# Redesigning a minibinder against a SnoaL-like protein

The target is a bacterial SnoaL-like domain-containing protein: MSTPNLDIARRFVQAVERGATAEALRPFFDPALSHHEYPNRLFPKGVKRDVQAMLESSEKGQKVLSSQRYEIRGAVASGDEVALEIDWTGTLSVPLGTLKPGDTLHAMIGQFFTFRDGRIVSLRNYDCYDPF

The starting binder has 91 residues: MILNKEESDKEHKRLMKEYLRLKNKIMKGIKKEEFNEEDLKKFLELKKEGEEFLKKTKDEDLKMAVRLAILGIDEAKKEFEEGIKEAKKKQ

Computed backbone of the complex, before any changes:
């Protein structure tokens, strides 16, 4: 049985997968959004983003990837909280480190949402990239 | 000492353009067993410029791209050195 917040989380992931950026993503976010990307291979010390930084980052991501896929492998929802286990693949459109255009980047992602009034107010990512 | 947004964008574009040019040149050379040490020297100098950029820039996405380019330079250096060793074994 799906919950409203779980449905919203799925729609958010689908929007990102389809290349949504900036204004297309803004309706998902509470104005007080706090995003935390925990330490990972791309950001060794992690990164924190507010709404503006998220919108800007979404545009930059679109310029680096020719496509992405988000396969939701598991989901848990309880109250205002949603957690997704995602099998993620991105295809590069530009060089990145040792990778070339057309190469794929893979990660298993734990993505945690806290909702307020049907909007994401806290988003936390655990991005387990394969070595590259 | 901190670059503003426009300065960061401009320097980032310059660094990435030079990175792509030198990486392509060096990797083509390695495949042909042509080991141009002056090109590697220029690539290592670009690494130092990238490291300076990381100190002067606040934009985490630009820093991520440059940090990964630095890793790519380190890998190219390793392949260059291994290529020389393998070429010596054939001669």
């Amino acid at each position: 049985m799906s919950t409203p917040n779980l449905d919203i989380a799925r729609r958010f992931v689908q929007a990102v997968e389809r290349g949504a950026t900036a204004e297309a993503l803004r309706p998902f976010f509470d104005p007080a959004l706090s995003h935390h990307e925990y330490p990972n291979r791309l950001f060794p010390k992690g990164v924190k983003r507010d709404v503006q930084a998220m919108l800007e980052s979404s545009e930059k991501g679109q310029k680096v990837l020719s496509s992405q896929r988000y396969e939701i492998r598991g989901a848990v929802a309880s109250g205002d909280e949603v957690a997704l286990e995602i099998d993620w693949t991105g295809t590069l459109s530009v060089p990145l480190g040792t990778l070339k255009p057309g190469d794929t980047l893979h990660a298993m992602i734990g993505q945690f949402f806290t909702f307020r009034d049907g909007r994401i107010v806290s988003l936390r990512n655990y991005d387990c990239y394969d070595p590259f | 000492m901190i670059l503003n947004k426009e300065e960061s964008d401009k320097e980032h574009k310059r660094l990435m353009k030079e990175y792509l040019r030198l990486k392509n040149k060096i990797m083509k050379g390695i495949k042909k067993e042509e080991f141009n040490e002056e090109d590697l020297k220029k690539f290592l100098e670009l690494k130092k410029e990238g490291e300076e950029f990381l100190k002067k820039t606040k934009d985490e996405d630009l820093k991520m791209a440059v940090r990964l380019a630095i890793l790519g330079i380190d890998e190219a250096k390793k392949e260059f050195e291994e290529g020389i060793k393998e070429a010596k074994k054939k001669q």

The target site is mostly loops, with hydrophobic surface from L42, F43, P44, the stretch from V94 to P101, and F132. Two strand residues, V47 and R49, and a largely polar helix bearing E56, S57, K60, K63 and V64 complete it. Binder helix 1 meets the target around P95 and G97, while helix 3 runs from target K60 across the hydrophobic loops.

All structures and outcomes here are computed predictions, untested by experiment. Each round alters the parent sequence, meaning the best binder so far.

## Round 1: K23M/D61L/R67E

Binder K23 and R67 hydrogen-bond to the target backbone at G97 and L42, respectively, and R67 also touches P44. Binder D61 forms salt bridges with target R49 and K60 and a hydrogen bond with S57. The predicted effect is negative, and the binder cannot be placed reliably. Losing so many polar contacts is a plausible cause, though no single change can be blamed.

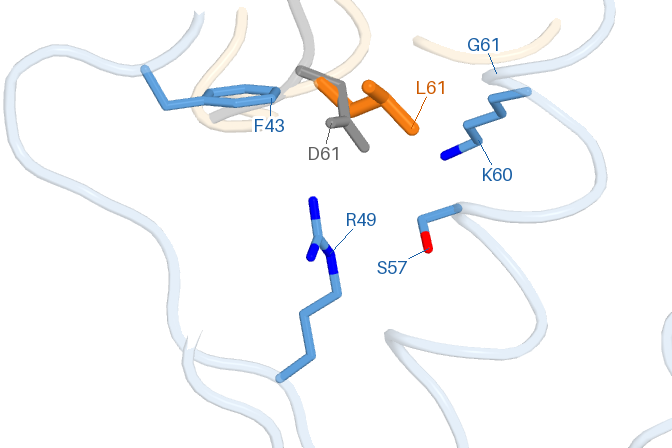
Binder D61L near target R49, S57 and K60, with the old side chain gray, the new one orange and target residues blue. The close-ups each come from a single predicted structure, whose polar contacts are dashed; a bond that most other predictions lack is treated as absent in the text.

## Round 2: E60I

Binder E60 rests against target V47. With isoleucine, the modelled interface deteriorates and the pose becomes uncertain. A hydrophobic neighbour might seem to suit valine, so the contact does not explain this result.

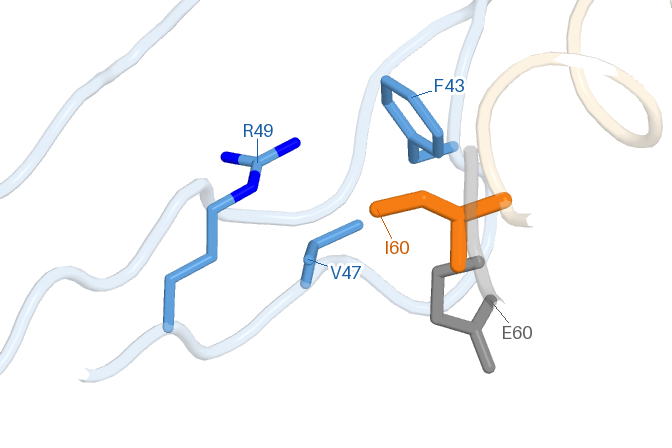
Binder E60I with target F43, V47 and R49.

## Round 3: L71W

Binder L71, on helix 3, has no consistent contact with the target. The modelled interface improves greatly, and L71W enters the parent sequence. Tryptophan lies against target G97, T98 and F132, while binder M64 gains target L96 and binder R67 loses P44. The broad indole ring probably reaches a surface that leucine is too small to cover.

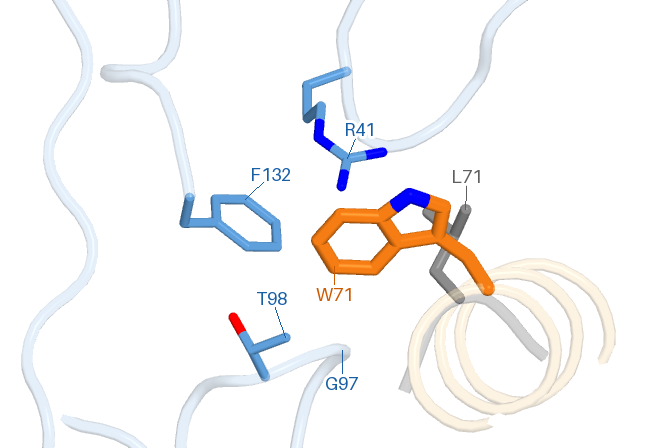
Binder L71W with target R41, G97, T98 and F132.

## Round 4: L68T

Binder L68 sits against target L96 and F132. Here the predicted effect is negative. Threonine keeps only L96, and binder W71 trades target G97 and T98 for R41. The larger, nonpolar leucine likely both covers this patch and helps seat the tryptophan.

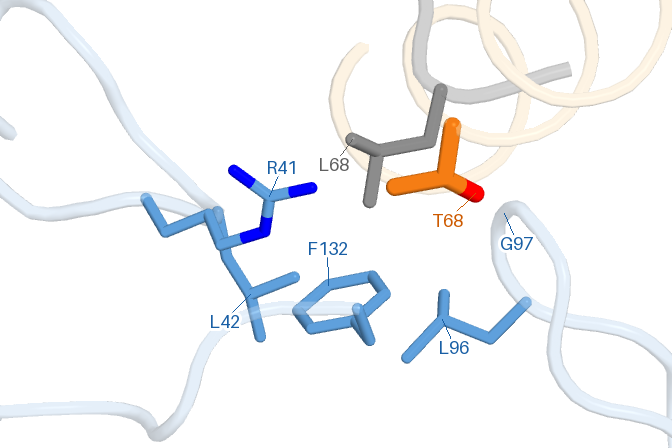
Binder L68T with target L42, L96 and F132.

## Round 5: M16Q/L20M/R67W

Binder M16 grazes target P95, L20 contacts target P95 and P101, and R67 bonds to the backbone of target L42. The modelled interface deteriorates sharply, leaving no dependable pose. With both helices altered, this round alone cannot locate the cause.

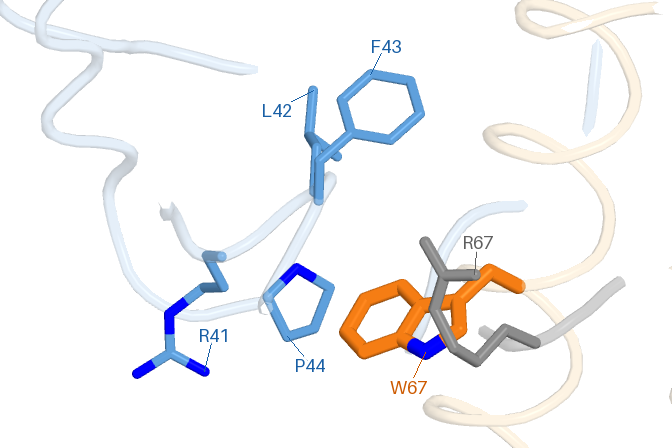
Binder R67W with target R41, L42, F43 and P44.

## Round 6: R67W

Binder R67, the hydrogen-bond partner of target L42, now changes alone. The predicted effect is strongly negative, again without a reliable pose. R67W is thus enough to disrupt this parent sequence, perhaps because a rigid ring adapts less readily to its surroundings than arginine does.

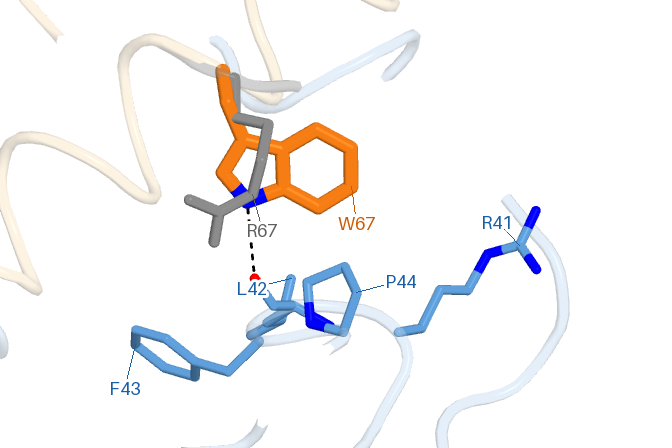
Binder R67W beside the target loop from R41 to P44.

## Round 7: M16Q

Binder M16 makes only glancing contact with target P95. On changing it to glutamine, the modelled interface deteriorates markedly. Q16 does settle against P95, but binder Y19 loses its contact with that proline, L62 loses target K60, and W71 loses target G97. The local gain seems to come at the expense of the wider fit.

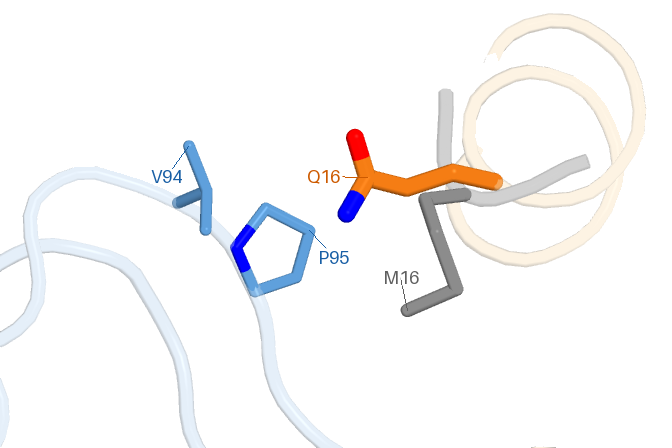
Binder M16Q with target V94 and P95.

## Round 8: Y19L

Binder Y19 lies on target P95 and hydrogen-bonds to the backbone of G97. The predicted effect is negative. Leucine makes no lasting contact, and binder M64 loses target L96. Tyrosine probably suits this loop because it offers a ring for the proline and a hydroxyl for the backbone.

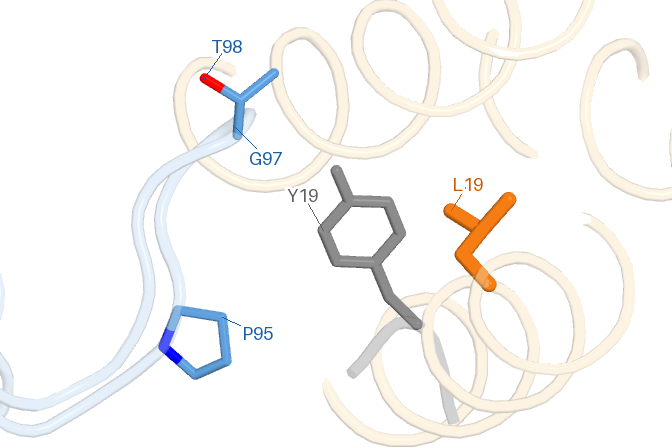
Binder Y19L with target P95, G97 and T98.

## Round 9: M64F/W71G/E81M

Binder M64 contacts target L42, F43 and L96, W71 covers target G97, T98 and F132, and E81 has no regular partner. The modelled interface deteriorates severely, and no clear pose emerges. Removing the indole is the obvious suspect after round 3, although the other changes may contribute.

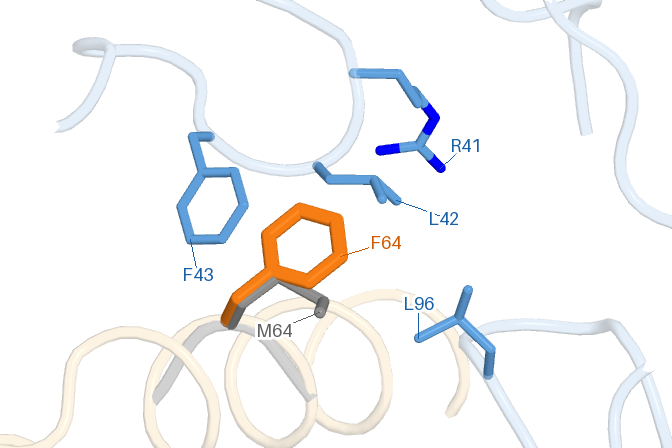
Binder M64F, overlaid on the parent sequence's pose, with target L42, F43 and L96.

## Round 10: D59E/M64V/A65L

Binder D59 forms a salt bridge with target K60, M64 sits among target L42, F43 and L96, and A65 just brushes L96. The predicted effect is strongly negative, with the binder's placement uncertain. Valine is shorter than methionine and less suited to a helix, which could matter, but its effect is not isolated.

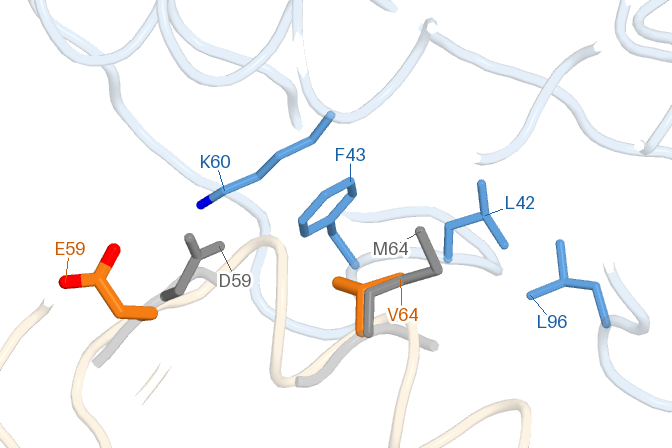
Binder M64V and D59E with target L42, F43, K60 and L96.

## Round 11: H12D

Binder H12, on helix 1, makes no persistent target contact. With aspartate, the modelled interface deteriorates greatly and the pose is no longer well defined. The contacts offer no explanation.

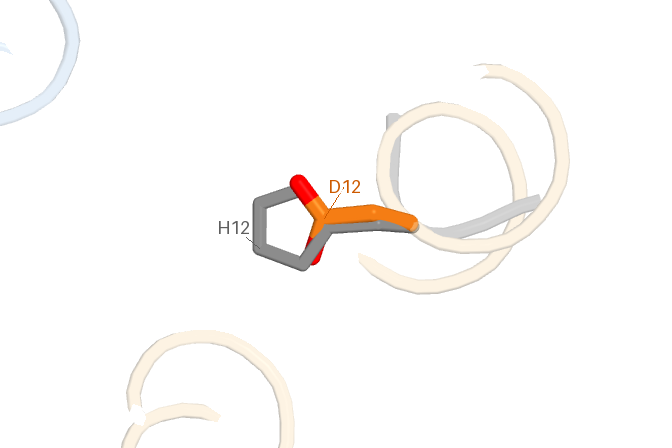
Binder H12D, with no target residue near enough to draw.

## Round 12: M16Q/L20M/A65L

Binder M16 and A65 lightly touch target P95 and L96, respectively, while L20 rests on target P95 and P101. The predicted effect is positive, and all three changes are carried forward.

Q16 contacts target V94 and P95, M20 keeps both prolines, and L65 reaches target V64. Binder D9 gains a salt bridge to target K60 and binder L68 adds target L42, though binder M64 loses L96. Leucine's longer reach may help, but the credit belongs to the set. Since M16Q alone is unfavorable, its effect appears to depend on its companions.

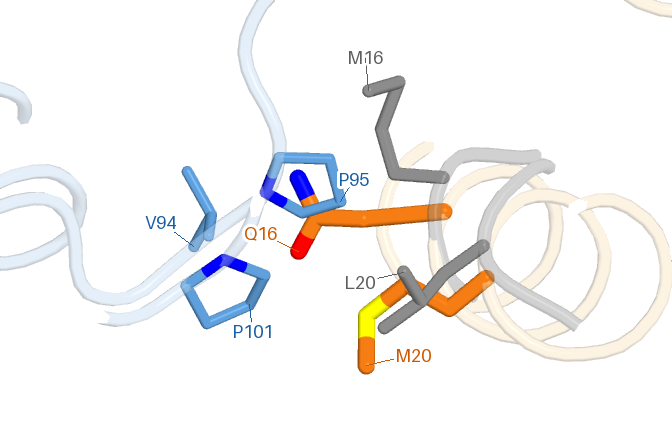
Binder L20M and M16Q with target V94, P95 and P101.

## Round 13: H12D

In the new parent sequence, binder H12 still lacks a steady partner. The predicted effect is again strongly negative. Aspartate finds no partner either, binder D9 loses its bridge to target K60, and Q16 leaves target V94 and P95. An unpaired charge near D9 may unsettle this part of helix 1.

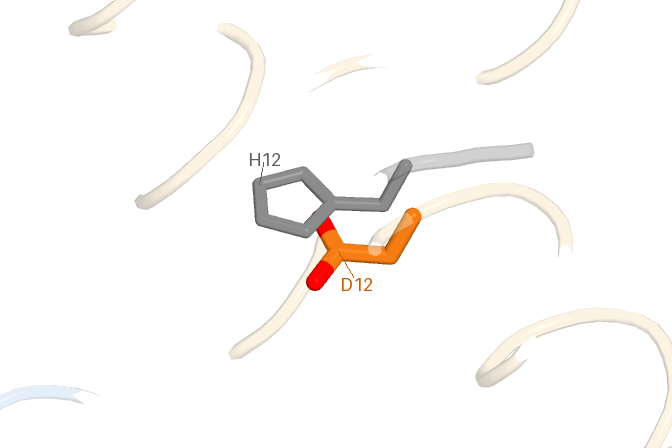
Binder H12D, with no target residue within drawing range.

## Round 14: G72K

Binder G72 is in marginal contact with target T98. The modelled interface deteriorates sharply, with no trustworthy pose. There is probably too little room for lysine where helix 3 passes this loop.

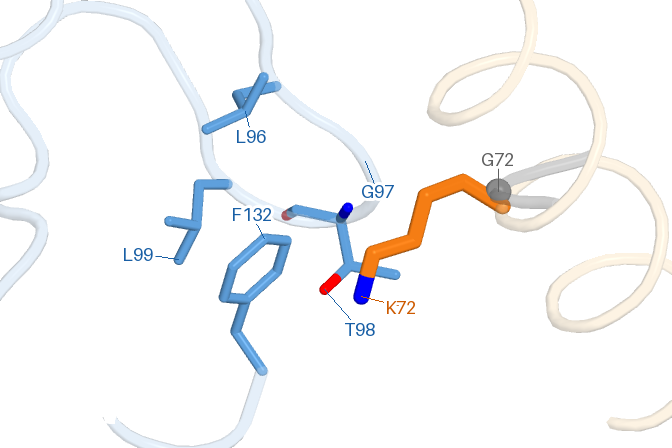
Binder G72K, overlaid on the parent sequence's pose, with target L96 to L99 and F132.

## Round 15: E33G

Binder E33 sits in a loop and has no stable target contact. The predicted effect is essentially neutral, and the parent sequence keeps E33. Glycine makes no contact either, as fits a position outside the interface.

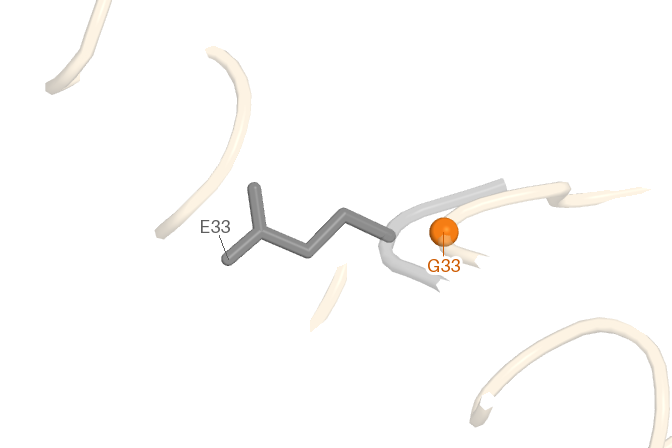
Binder E33G, with no target residue close enough to show.

## Round 16: Q16M/E60R/L65I

Binder Q16 contacts target V94 and P95, E60 touches target V47, and L65 meets target V64. The modelled interface deteriorates.

R60 keeps V47 and adds a hydrogen bond to the backbone of target G46, and I65 keeps V64, but M16 only grazes target L96. Binder Y19 switches its hydrogen bond from target G97 to P95, and M20 slides from P95 to V94. Binder D9 loses target K60, while binder D59 approaches the like charge of target E56. These shifts seem to outweigh the new bond.

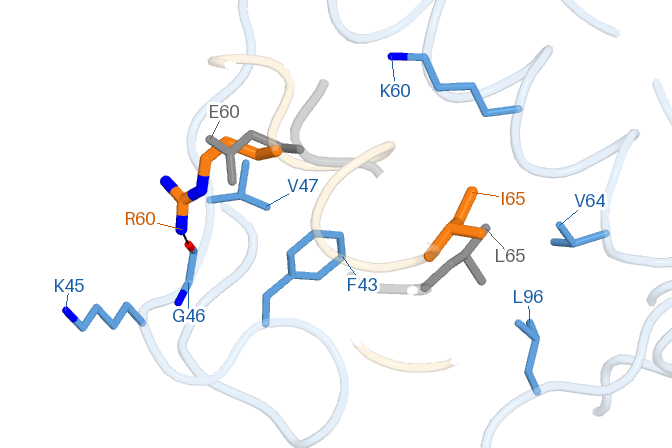
Binder E60R and L65I with target G46, V47, K60 and V64.

## Round 17: L62D

Binder L62 leans on target K60. The predicted effect is positive, so L62D joins the parent sequence. Aspartate forms a salt bridge with K60, while binder D59 loses its own. Binder K5 pairs with target E56, and Q16 exchanges its packing for a hydrogen bond to the backbone of target P95. Matching the charge of K60 probably helps, even though binder K13 now lies near the like-charged target K63.

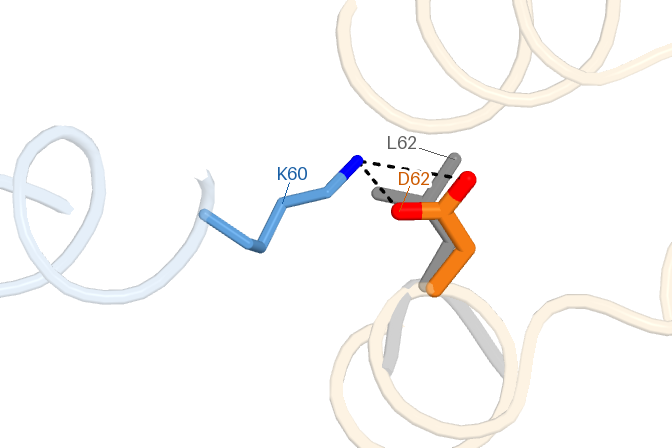
Binder L62D with target K60.

## Round 18: H12D/D59Y/R67W

Binder H12 now rests against target K60, D59 only skims that lysine, and R67 still bonds to the backbone of target L42. The modelled interface improves, and all three changes are kept.

D12 forms a salt bridge with K60, Y59 brushes target E56, and W67 retains the L42 hydrogen bond while covering target P44. The links from binder K5 to target E56 and from Q16 to target P95 are lost. H12D and R67W are each strongly unfavorable alone in earlier parent sequences. Aspartate plausibly works here because a lysine is within reach, but the contacts do not show why tryptophan is now accommodated, and no change can take sole credit.

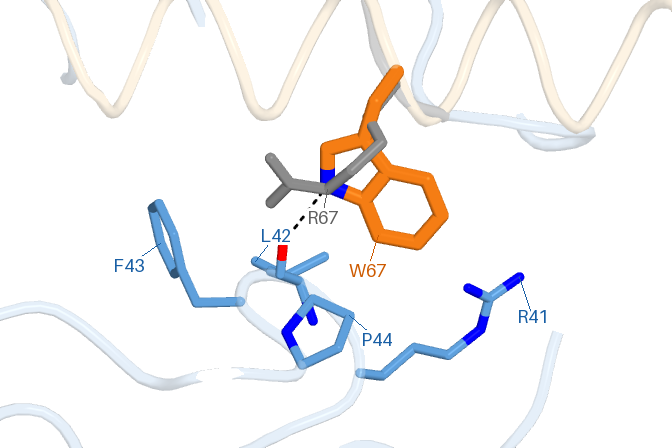
Binder R67W alongside target R41, L42, F43 and P44.

## The final design and what the target wants

The best design comes from round 18: MILNKEESDKEDKRLQKEYMRLKNKIMKGIKKEEFNEEDLKKFLELKKEGEEFLKKTKYEDDKMLVWLAIWGIDEAKKEFEEGIKEAKKKQ

It carries H12D/M16Q/L20M/D59Y/L62D/A65L/R67W/L71W, and its interface is confidently predicted and greatly improved over the start.

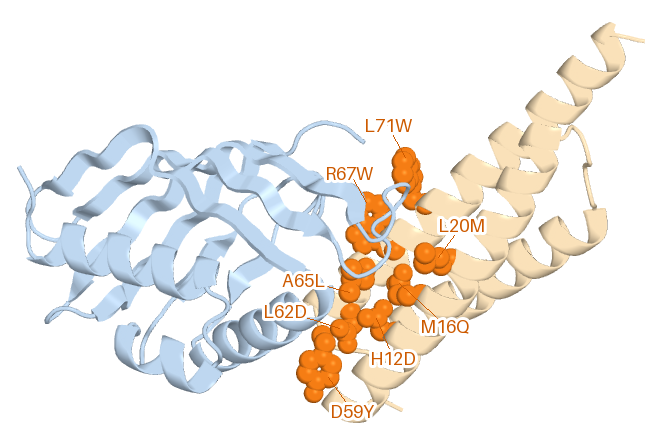
The final complex, with the target pale blue, the binder pale orange and side chains that differ from the start as orange spheres.

The predictions favor a substantial hydrophobic face on binder helix 3. The clearest evidence is for W71 over target G97, T98 and F132, and for L68 against target L96 and F132. Binder M64, L65 and W67 extend that face to target L42 to P44 and V64, though their separate benefits are not established. On helix 1, tyrosine is favored at 19 for target P95 and the G97 backbone, accompanied by M20 on the prolines and K23 bonding to the backbone of target T98.

Around target K60 and R49, the predictions favor acidic side chains that can reach a partner: binder D9, D12 and D62 pair with the lysine, and D61 with the arginine. They disfavor an unpaired aspartate at binder position 12, leucine at 19, isoleucine at 60, a small polar residue at 68 and a long side chain such as lysine at 72. Binder D12, Q16 and W67 are favored only in combination with other changes, so each should be judged in the sequence that will carry it.